Substitutions in a minibinder against a Parabacteroides RelE/ParE family toxin

The target is a type II toxin-antitoxin system RelE/ParE family toxin from Parabacteroides.

Target sequence: MVNARAIIWDEEVLQELEEIADFYDERNGNTRYSSYLLNKFRETIKQAVSFPLSGKATEYPHLRYLIAVPEYSLFYHYSDELITILVLWDNRRNQERLAYTLRNQDPQYLNEPTVPYEKQTSSTNVKD

Starting binder sequence: MKEEIKERLRKEFEKEIEEEVKSVLPEYREKARKHALEKMEILLDEGVKNNMSEELVKRFFLRILIAVFDSGEYLSPEDIKKLRQ

Folding the sequences together gives this model.
């Protein structure tokens, strides 16, 4: 299993994360919660890097998500060498907006072929 | 922040950067390390110049870790194109 992957964020998602952190810094007058929150996101991304299949499935073959904290989920696309963070989702928002957001991702992340380095001709390999 | 704190933070941040580099694909490790160290030095200099609290400097260092290691800021457009092939 490959545990080293490059990580890319969609630029808008990274900017949104920074805005969230700044909001809490200003509201709280300190950086304790924003630092906690950012570290939780970093831990979540490291889990996706090491164990891409540990994220919950979506309707798109290589697009999964992990819940970083109760309020926020990270949606990512995975390949053997790359994790791309596509959506930072506020779990309190309308689920119809989530479906719209995912549907409008670059098609390469929605319909990419599922065949890895080696040819994969067998049926699904299920893991818990 | 005071100058004496700068050196302690540099050592702490350098250690964190080296841990992050271990997770970078081998062929990009030196690019990532160099990029992170450059941003770290700028932050430390700004922290002293602007009398930033240690807490705030650490918060901005976390932004550096995210930008460099979690978002691939060290990767050129050519590098990204190659990784997607």
């Amino acid at each position: 299993m490959v545990n080293a992957r490059a990580i890319i964020w969609d630029e808008e998602v990274l900017q949104e994360l920074e805005e969230i952190a700044d909001f809490y810094d200003e509201r709280n007058g300190n950086t304790r919660y924003s630092s906690y929150l950012l570290n939780k996101f970093r831990e979540t991304i490291k889990q996706a890097v090491s164990f891409p299949l540990s994220g919950k499935a979506t309707e798109y073959p290589h697009l999964r998500y992990l819940i970083a904290v109760p309020e926020y989920s990270l949606f990512y696309h995975y390949s053997d060498e790359l994790i791309t963070i596509l959506v930072l989702w506020d779990n309190r928002r309308n689920q119809e907006r989530l479906a719209y957001t995912l549907r409008n991702q670059d098609p390469q992340y929605l319909n990419e072929p599922t065949v890895p380095y080696e040819k994969q001709t067998s049926s699904t390999n299920v893991k818990d | 922040m005071k100058e004496e704190i700068k050196e302690r933070l540099r050592k702490e941040f350098e250690k964190e950067i080296e841990e992050e580099v271990k997770s970078v694909l081998p062929e990009y490790r030196e690019k990532a390390r160099k990029h992170a160290l450059e941003k770290m030095e700028i932050l430390l200099d700004e922290g002293v110049k602007n009398n930033m609290s240690e807490e705030l400097v650490k918060r901005f260092f976390l932004r550096i870790l995210i930008a460099v290691f979690d978002s691939g800021e060290y990767l050129s457009p050519e590098d990204i194109k190659k990784l997607r092939q």

All structures and binding outcomes here are computed, and none has been measured.

1. With R59Y and D70P in the starting sequence, the binder is predicted to hold the target far more loosely. Binder R59, on helix 3, forms a salt bridge with target D25, hydrogen-bonds to S34 and lies against T31 and L38. Binder D70, in the following loop, makes a backbone hydrogen bond to target W9 and pairs with R42. The variant cannot be placed reliably on the target. Both charges are gone and proline constrains the loop, so either change could be responsible. The starting design remains the parent sequence.

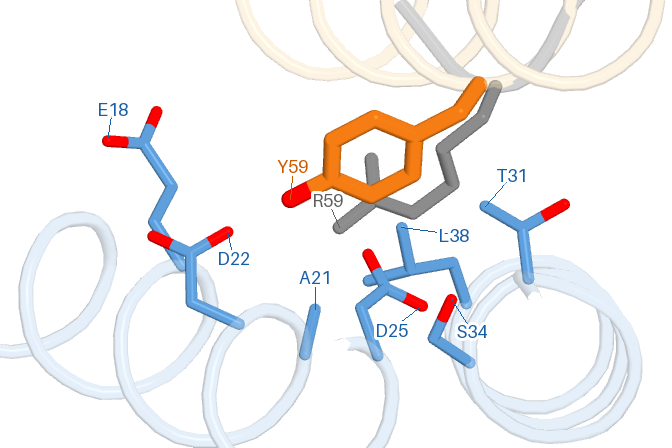
R59Y, laid onto the parent's pose near target D22, D25, T31, S34 and L38, with the old side chain gray, the new one orange and target residues blue. These views use one predicted model apiece and draw its polar contacts as dashes; the text follows the consensus of the predictions, so the two can differ.

2. For predicted binding, R59V with L62G is strongly detrimental. Binder L62 sits about a turn along helix 3 from R59 and rests against target S35, L38 and N39. No dependable complex emerges, but valine cannot replace the arginine's salt bridge, and glycine both removes a hydrophobic side chain and tends to weaken a helix. Neither is kept.

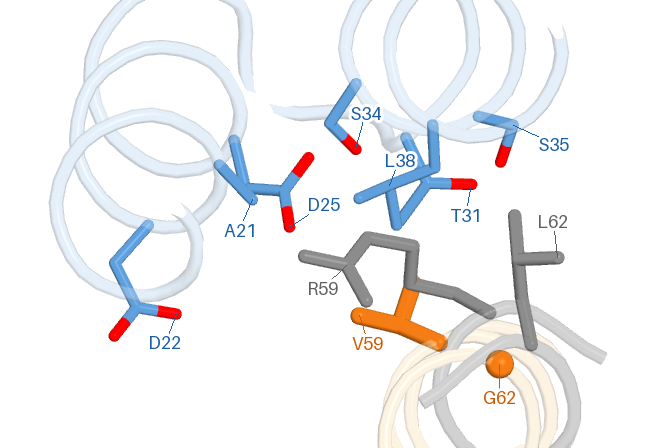
R59V and L62G beside target D25, T31, S34, S35 and L38.

3. Predicted affinity for the E55S and Y74F variant goes down. Binder E55, early in helix 3, hydrogen-bonds to both the backbone and side chain of target T31, while binder loop residue Y74 only grazes target A6. The variant's position is uncertain. Serine may be too short to preserve the bonds to T31, though a cost from losing the tyrosine hydroxyl cannot be excluded.

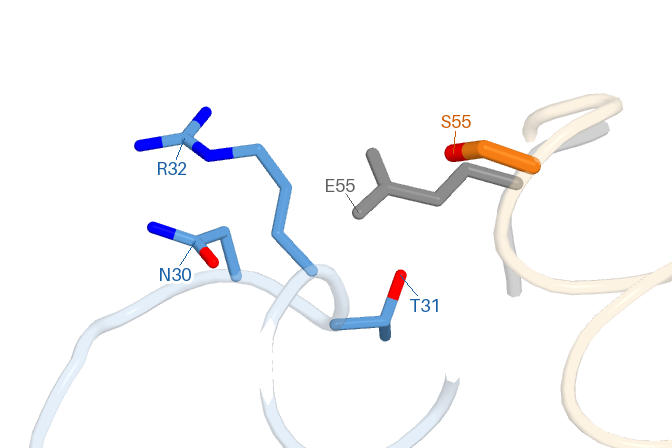
E55S beside target N30, T31 and R32.

4. Once S71G and K82E are introduced, the binder is expected to bind more loosely. Binder S71 lies against target W9 from the loop after helix 3, and binder K82, on helix 4, has no persistent target contact. Without a reliable model of this complex, I can only suggest that glycine gives up the contact with W9 and loosens the loop, or that the charge reversal acts indirectly.

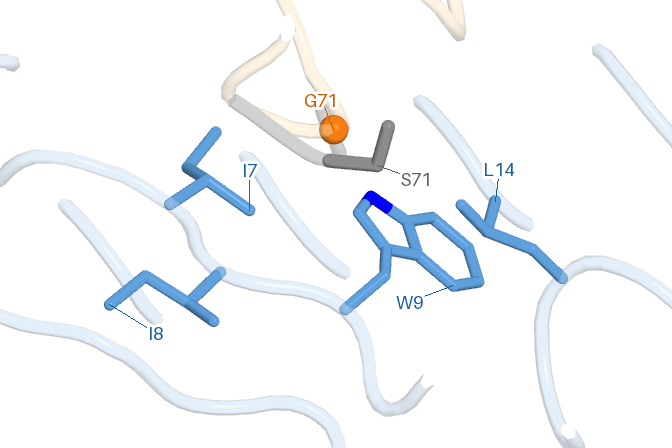
S71G beside target I7, I8, W9 and L14.

5. The combination of E20L and I66Q is highly detrimental to computed binding. Binder E20, on helix 1, forms salt bridges with target R42 and K46, and binder I66, on helix 3, sits against target L38 and R42. The variant finds no well-defined placement. It puts a hydrocarbon where an acid met basic residues and an amide where a hydrocarbon was packed, and either mismatch is a plausible cause. The parent sequence is unchanged.

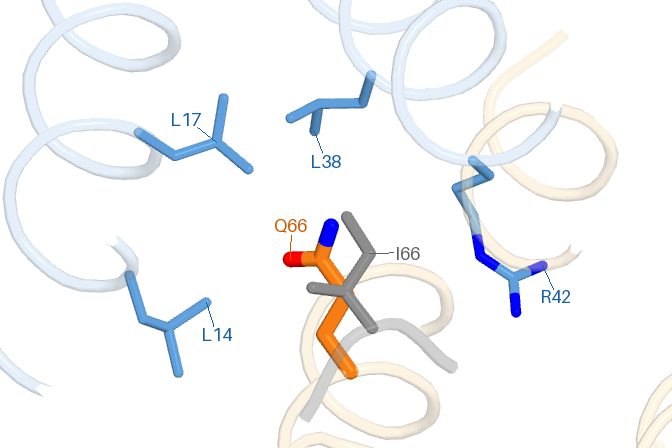
I66Q, laid onto the parent's pose near target L14, L17, L38 and R42.

6. Predicted affinity for the E20D and L56K variant goes up. The shorter acid at binder position 20 keeps the salt bridges to target R42 and K46. On helix 3, binder L56 only brushed target T31, and the lysine makes no lasting contact. These contacts do not explain the gain, and neither substitution can be credited alone. Both enter the parent sequence.

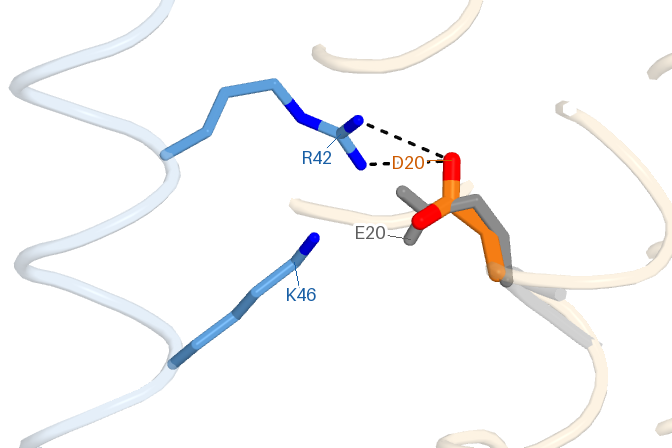
E20D beside target R42 and K46.

7. Carrying L65I and Y74F, the binder is modelled to bind more loosely than the new parent sequence. Binder L65, on helix 3, lies against target R42, which isoleucine hardly reaches, and F74 loses the tyrosine's faint contact with target A6. Elsewhere, binder D20 loses its salt bridge to target K46, and binder L25 leaves target A4 and R5. Binder R63, S71 and L83 gain contacts with target E18, L14 and A6, respectively. This looks like a shift in seating that costs more than it returns, and the pair is dropped.

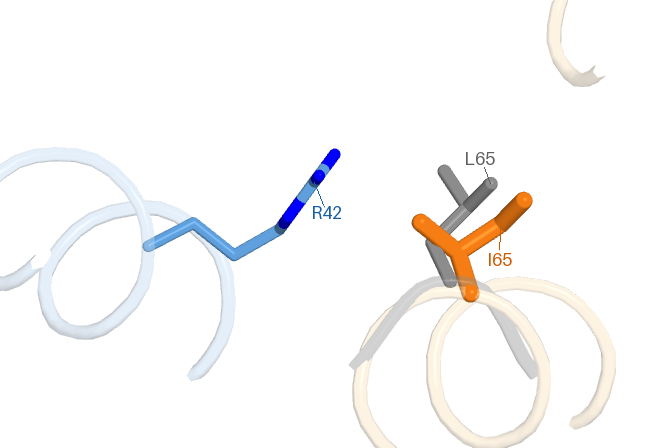
L65I beside target R42.

8. For predicted binding, L62Y with L65D is severely detrimental. In the parent, these helix 3 leucines cover target S35, L38, N39 and R42, whereas the variant has no trustworthy bound arrangement. An aspartate near R42 might seem attractive, but it removes nonpolar surface and is a poor helix former. Tyrosine may also be too large for position 62.

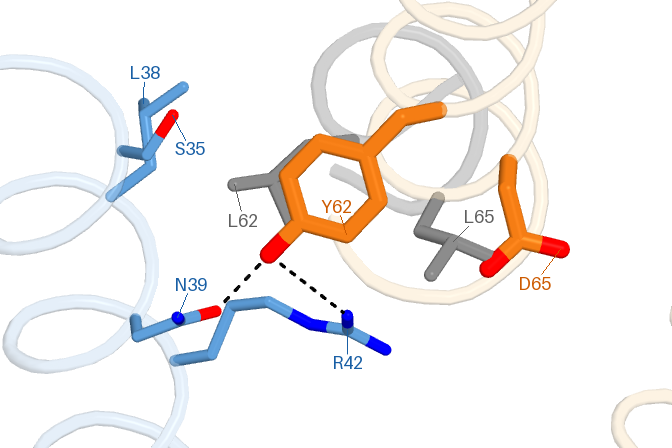
L62Y and L65D beside target S35, L38, N39 and R42.

9. Computed affinity for the E55F and L65K variant falls. Binder F55 loses the glutamate's hydrogen bonds to target T31 and retains only a glancing contact. Binder K65 still lies along target R42, as the leucine did, but brings a positive charge close to the arginine. Lost hydrogen bonds and repulsion could both contribute.

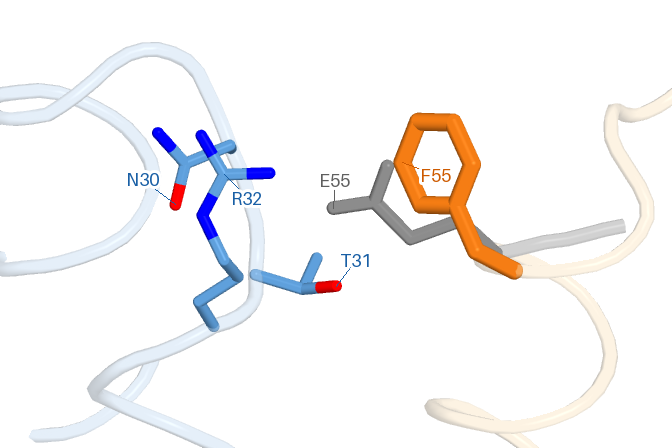
E55F beside target N30, T31 and R32.

10. With E55I and G72N in place, the binder is predicted to bind far more loosely. Binder G72, in the loop after helix 3, makes a main-chain hydrogen bond with the backbone of target I7. The variant's contacts cannot be assigned with confidence. Isoleucine cannot reproduce the glutamate's hydrogen bonds to target T31, and a side chain at position 72 may disturb the backbone pairing.

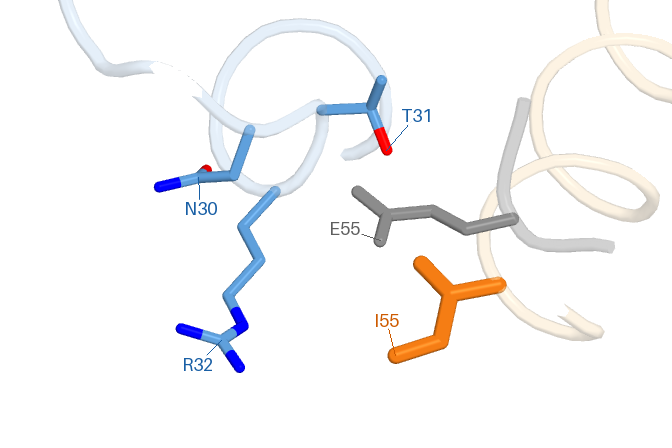
E55I beside target N30, T31 and R32.

11. Together, R59T and L62H are very unfavorable for modelled binding. In the current parent sequence, binder R59 forms salt bridges with both D22 and D25 of the target, and binder L62 still meets target S35, L38 and N39. The variant does not settle convincingly on the target. Threonine lacks the charge and reach for those acids, and histidine is probably a poor substitute for leucine against L38.

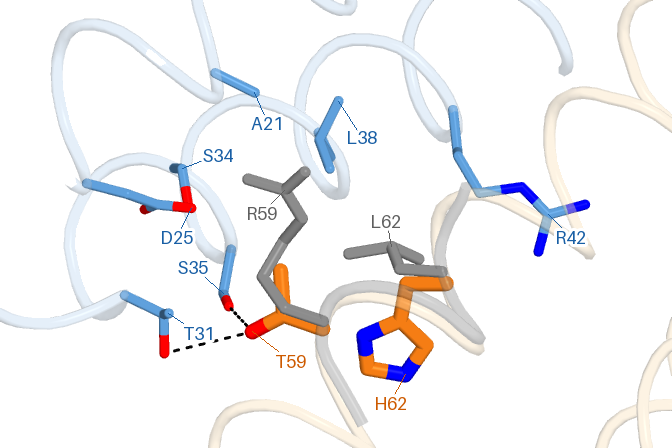
R59T and L62H beside target D25, T31, S34, S35 and L38.

12. Predicted affinity for the L62V and L65F variant drops sharply. The binder's leucines lay along the target helix from S35 to R42, and there is no reliable picture of their replacements. Both new residues are hydrophobic, which suggests that shape matters in at least one of these positions. Valine is shorter and branches near the backbone, while phenylalanine is bulkier.

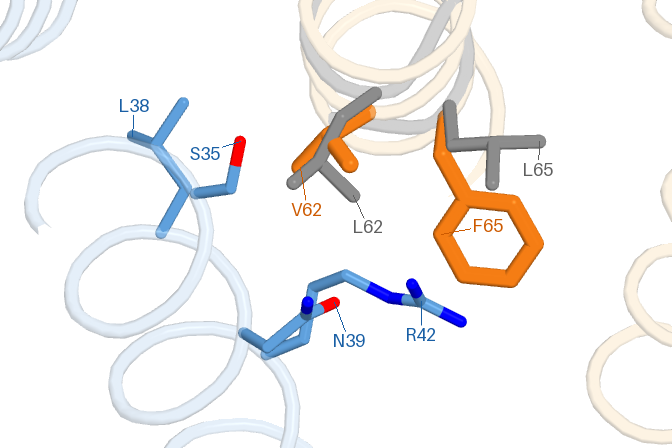
L62V and L65F beside target S35, L38, N39 and R42.

13. Once E14K and F69I are introduced, the binder is predicted to bind more tightly. At the end of helix 3, binder F69 only skimmed target I7 and R42, whereas isoleucine fits against target I7 and I45. Binder S23 gains a backbone hydrogen bond with target R5 and binder L83 meets target A6, although binder D70 loses its packing against target R42. Position 14, on binder helix 1, has no steady target contact before or after. A better aliphatic fit at 69 is the natural inference, but the charge reversal may contribute. Both are carried forward.

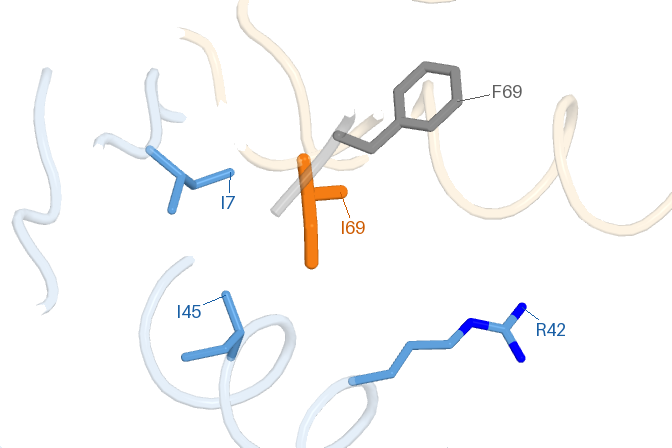
F69I beside target I7, R42 and I45.

14. For predicted binding, L25P with R63M is beneficial. Proline at binder loop position 25 keeps the leucine's contacts with target A4, R5 and A6, and may stiffen the loop. On helix 3, binder R63 gives up a salt bridge with target E18, and methionine lies against E18 and L38 instead. Binder R59 trades its contact with target L38 for S35, while binder D70 gains contact with target I45 and a salt bridge with K46. The benefit could come from a firmer loop, nonpolar cover for L38, or both. This variant becomes the parent sequence.

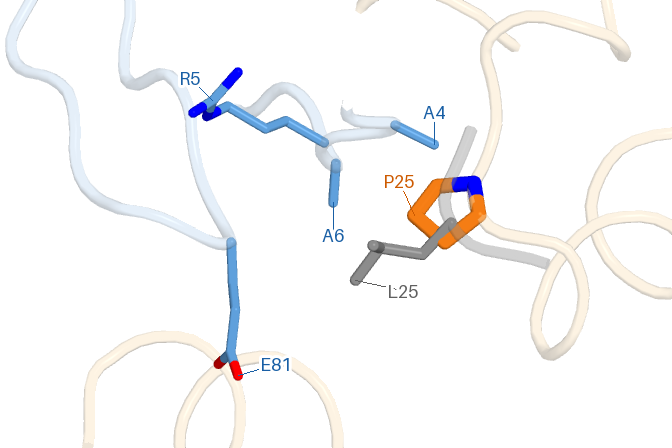
L25P beside target A4, R5, A6 and E81.

15. Modelled affinity for the I66F and A67V variant goes down. Binder I66 sits among target W9, L17, L38 and R42. Phenylalanine reaches target L14 and F41 as well, but loses L38. Next to it, binder position 67 exchanges a marginal contact with target L14 for one with E18. Binder R59 also comes away from target S34 and S35, so the added bulk may displace helix 3. The parent sequence stays.

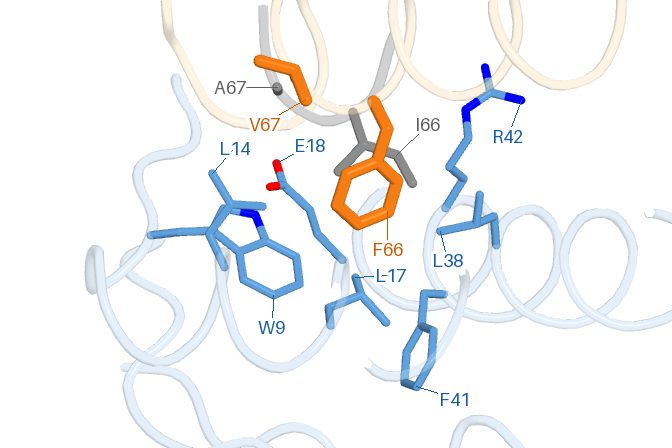
I66F and A67V among target W9, L14, L17, E18, L38, F41 and R42.

16. With R59L and G72V, the binder is expected to hold the target much more loosely. Binder L59 touches target S34 and L38 but forfeits the salt bridges to D22 and D25. Binder K56 takes over those acids without rescuing the variant. Binder V72 lies against target A6 and I8, and the backbone hydrogen bond to I7 is gone. Binder E16 also loses its salt bridge to target R42, and binder M63 and D70 lose contact with target E18 and I45, respectively. The new packing seems a poor exchange for these interactions, and neither substitution is kept.

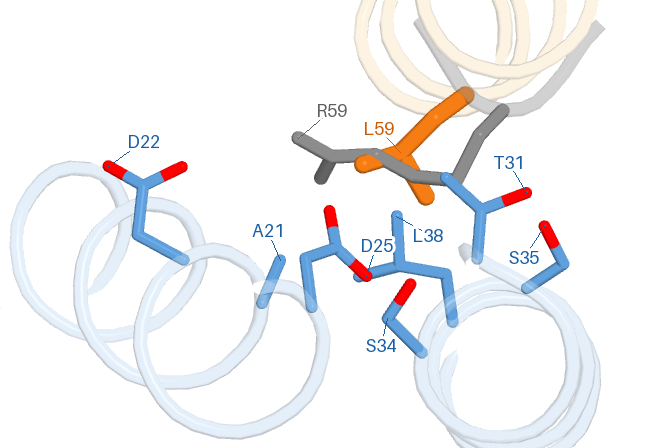
R59L beside target D22, D25, T31, S34, S35 and L38.

The best design overall is variant 14, which carries E14K, E20D, L25P, L56K, R63M and F69I. It is predicted to bind far better than the starting design, and its interface is modelled with confidence.

Final binder sequence: MKEEIKERLRKEFKKEIEEDVKSVPPEYREKARKHALEKMEILLDEGVKNNMSEEKVKRFFLMILIAVIDSGEYLSPEDIKKLRQ

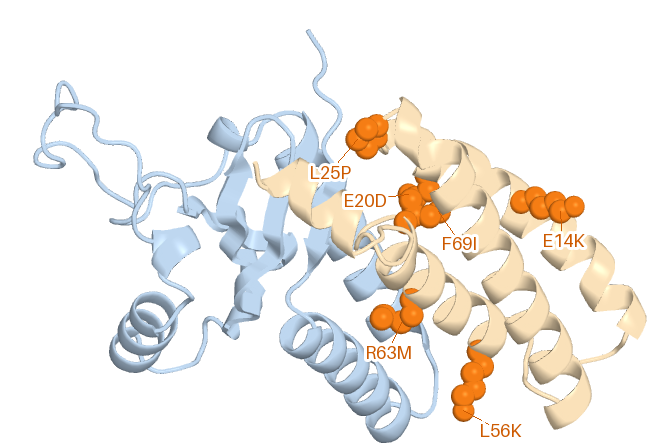
The whole final complex, with the target pale blue, the binder pale orange and the side chains that differ from the start as orange spheres.

The predictions favor a binder whose helix 3 presents flexible or aliphatic hydrophobic side chains between polar anchors. Because substitutions always came in pairs, the preference at any one position is an inference. Binder L62, M63 and I66 gather around target L38, I66 also reaches target W9 and L17, and leucine at 65 and isoleucine at 69 accompany the best results. At one end, the predictions favor binder E55 for hydrogen bonds to target T31 and binder R59 for target D22 and D25. At the other, they favor acids at binder positions 16, 20 and 70 facing target R42 and K46.

Along the target's N-terminal segment, the favored binder places P25 against target A4 to A6, S71 against target W9 and G72 backbone to backbone with target I7. Binder L75 and I80 cover target I8, binder L83 meets target A6, and binder R84 adds a hydrogen bond to target Y109. The predictions argue against removing the charged anchors, giving position 72 a side chain, or putting charge at 65. They also disfavor polar or resized residues at 62 and 66, even when a larger side chain reaches more of the target.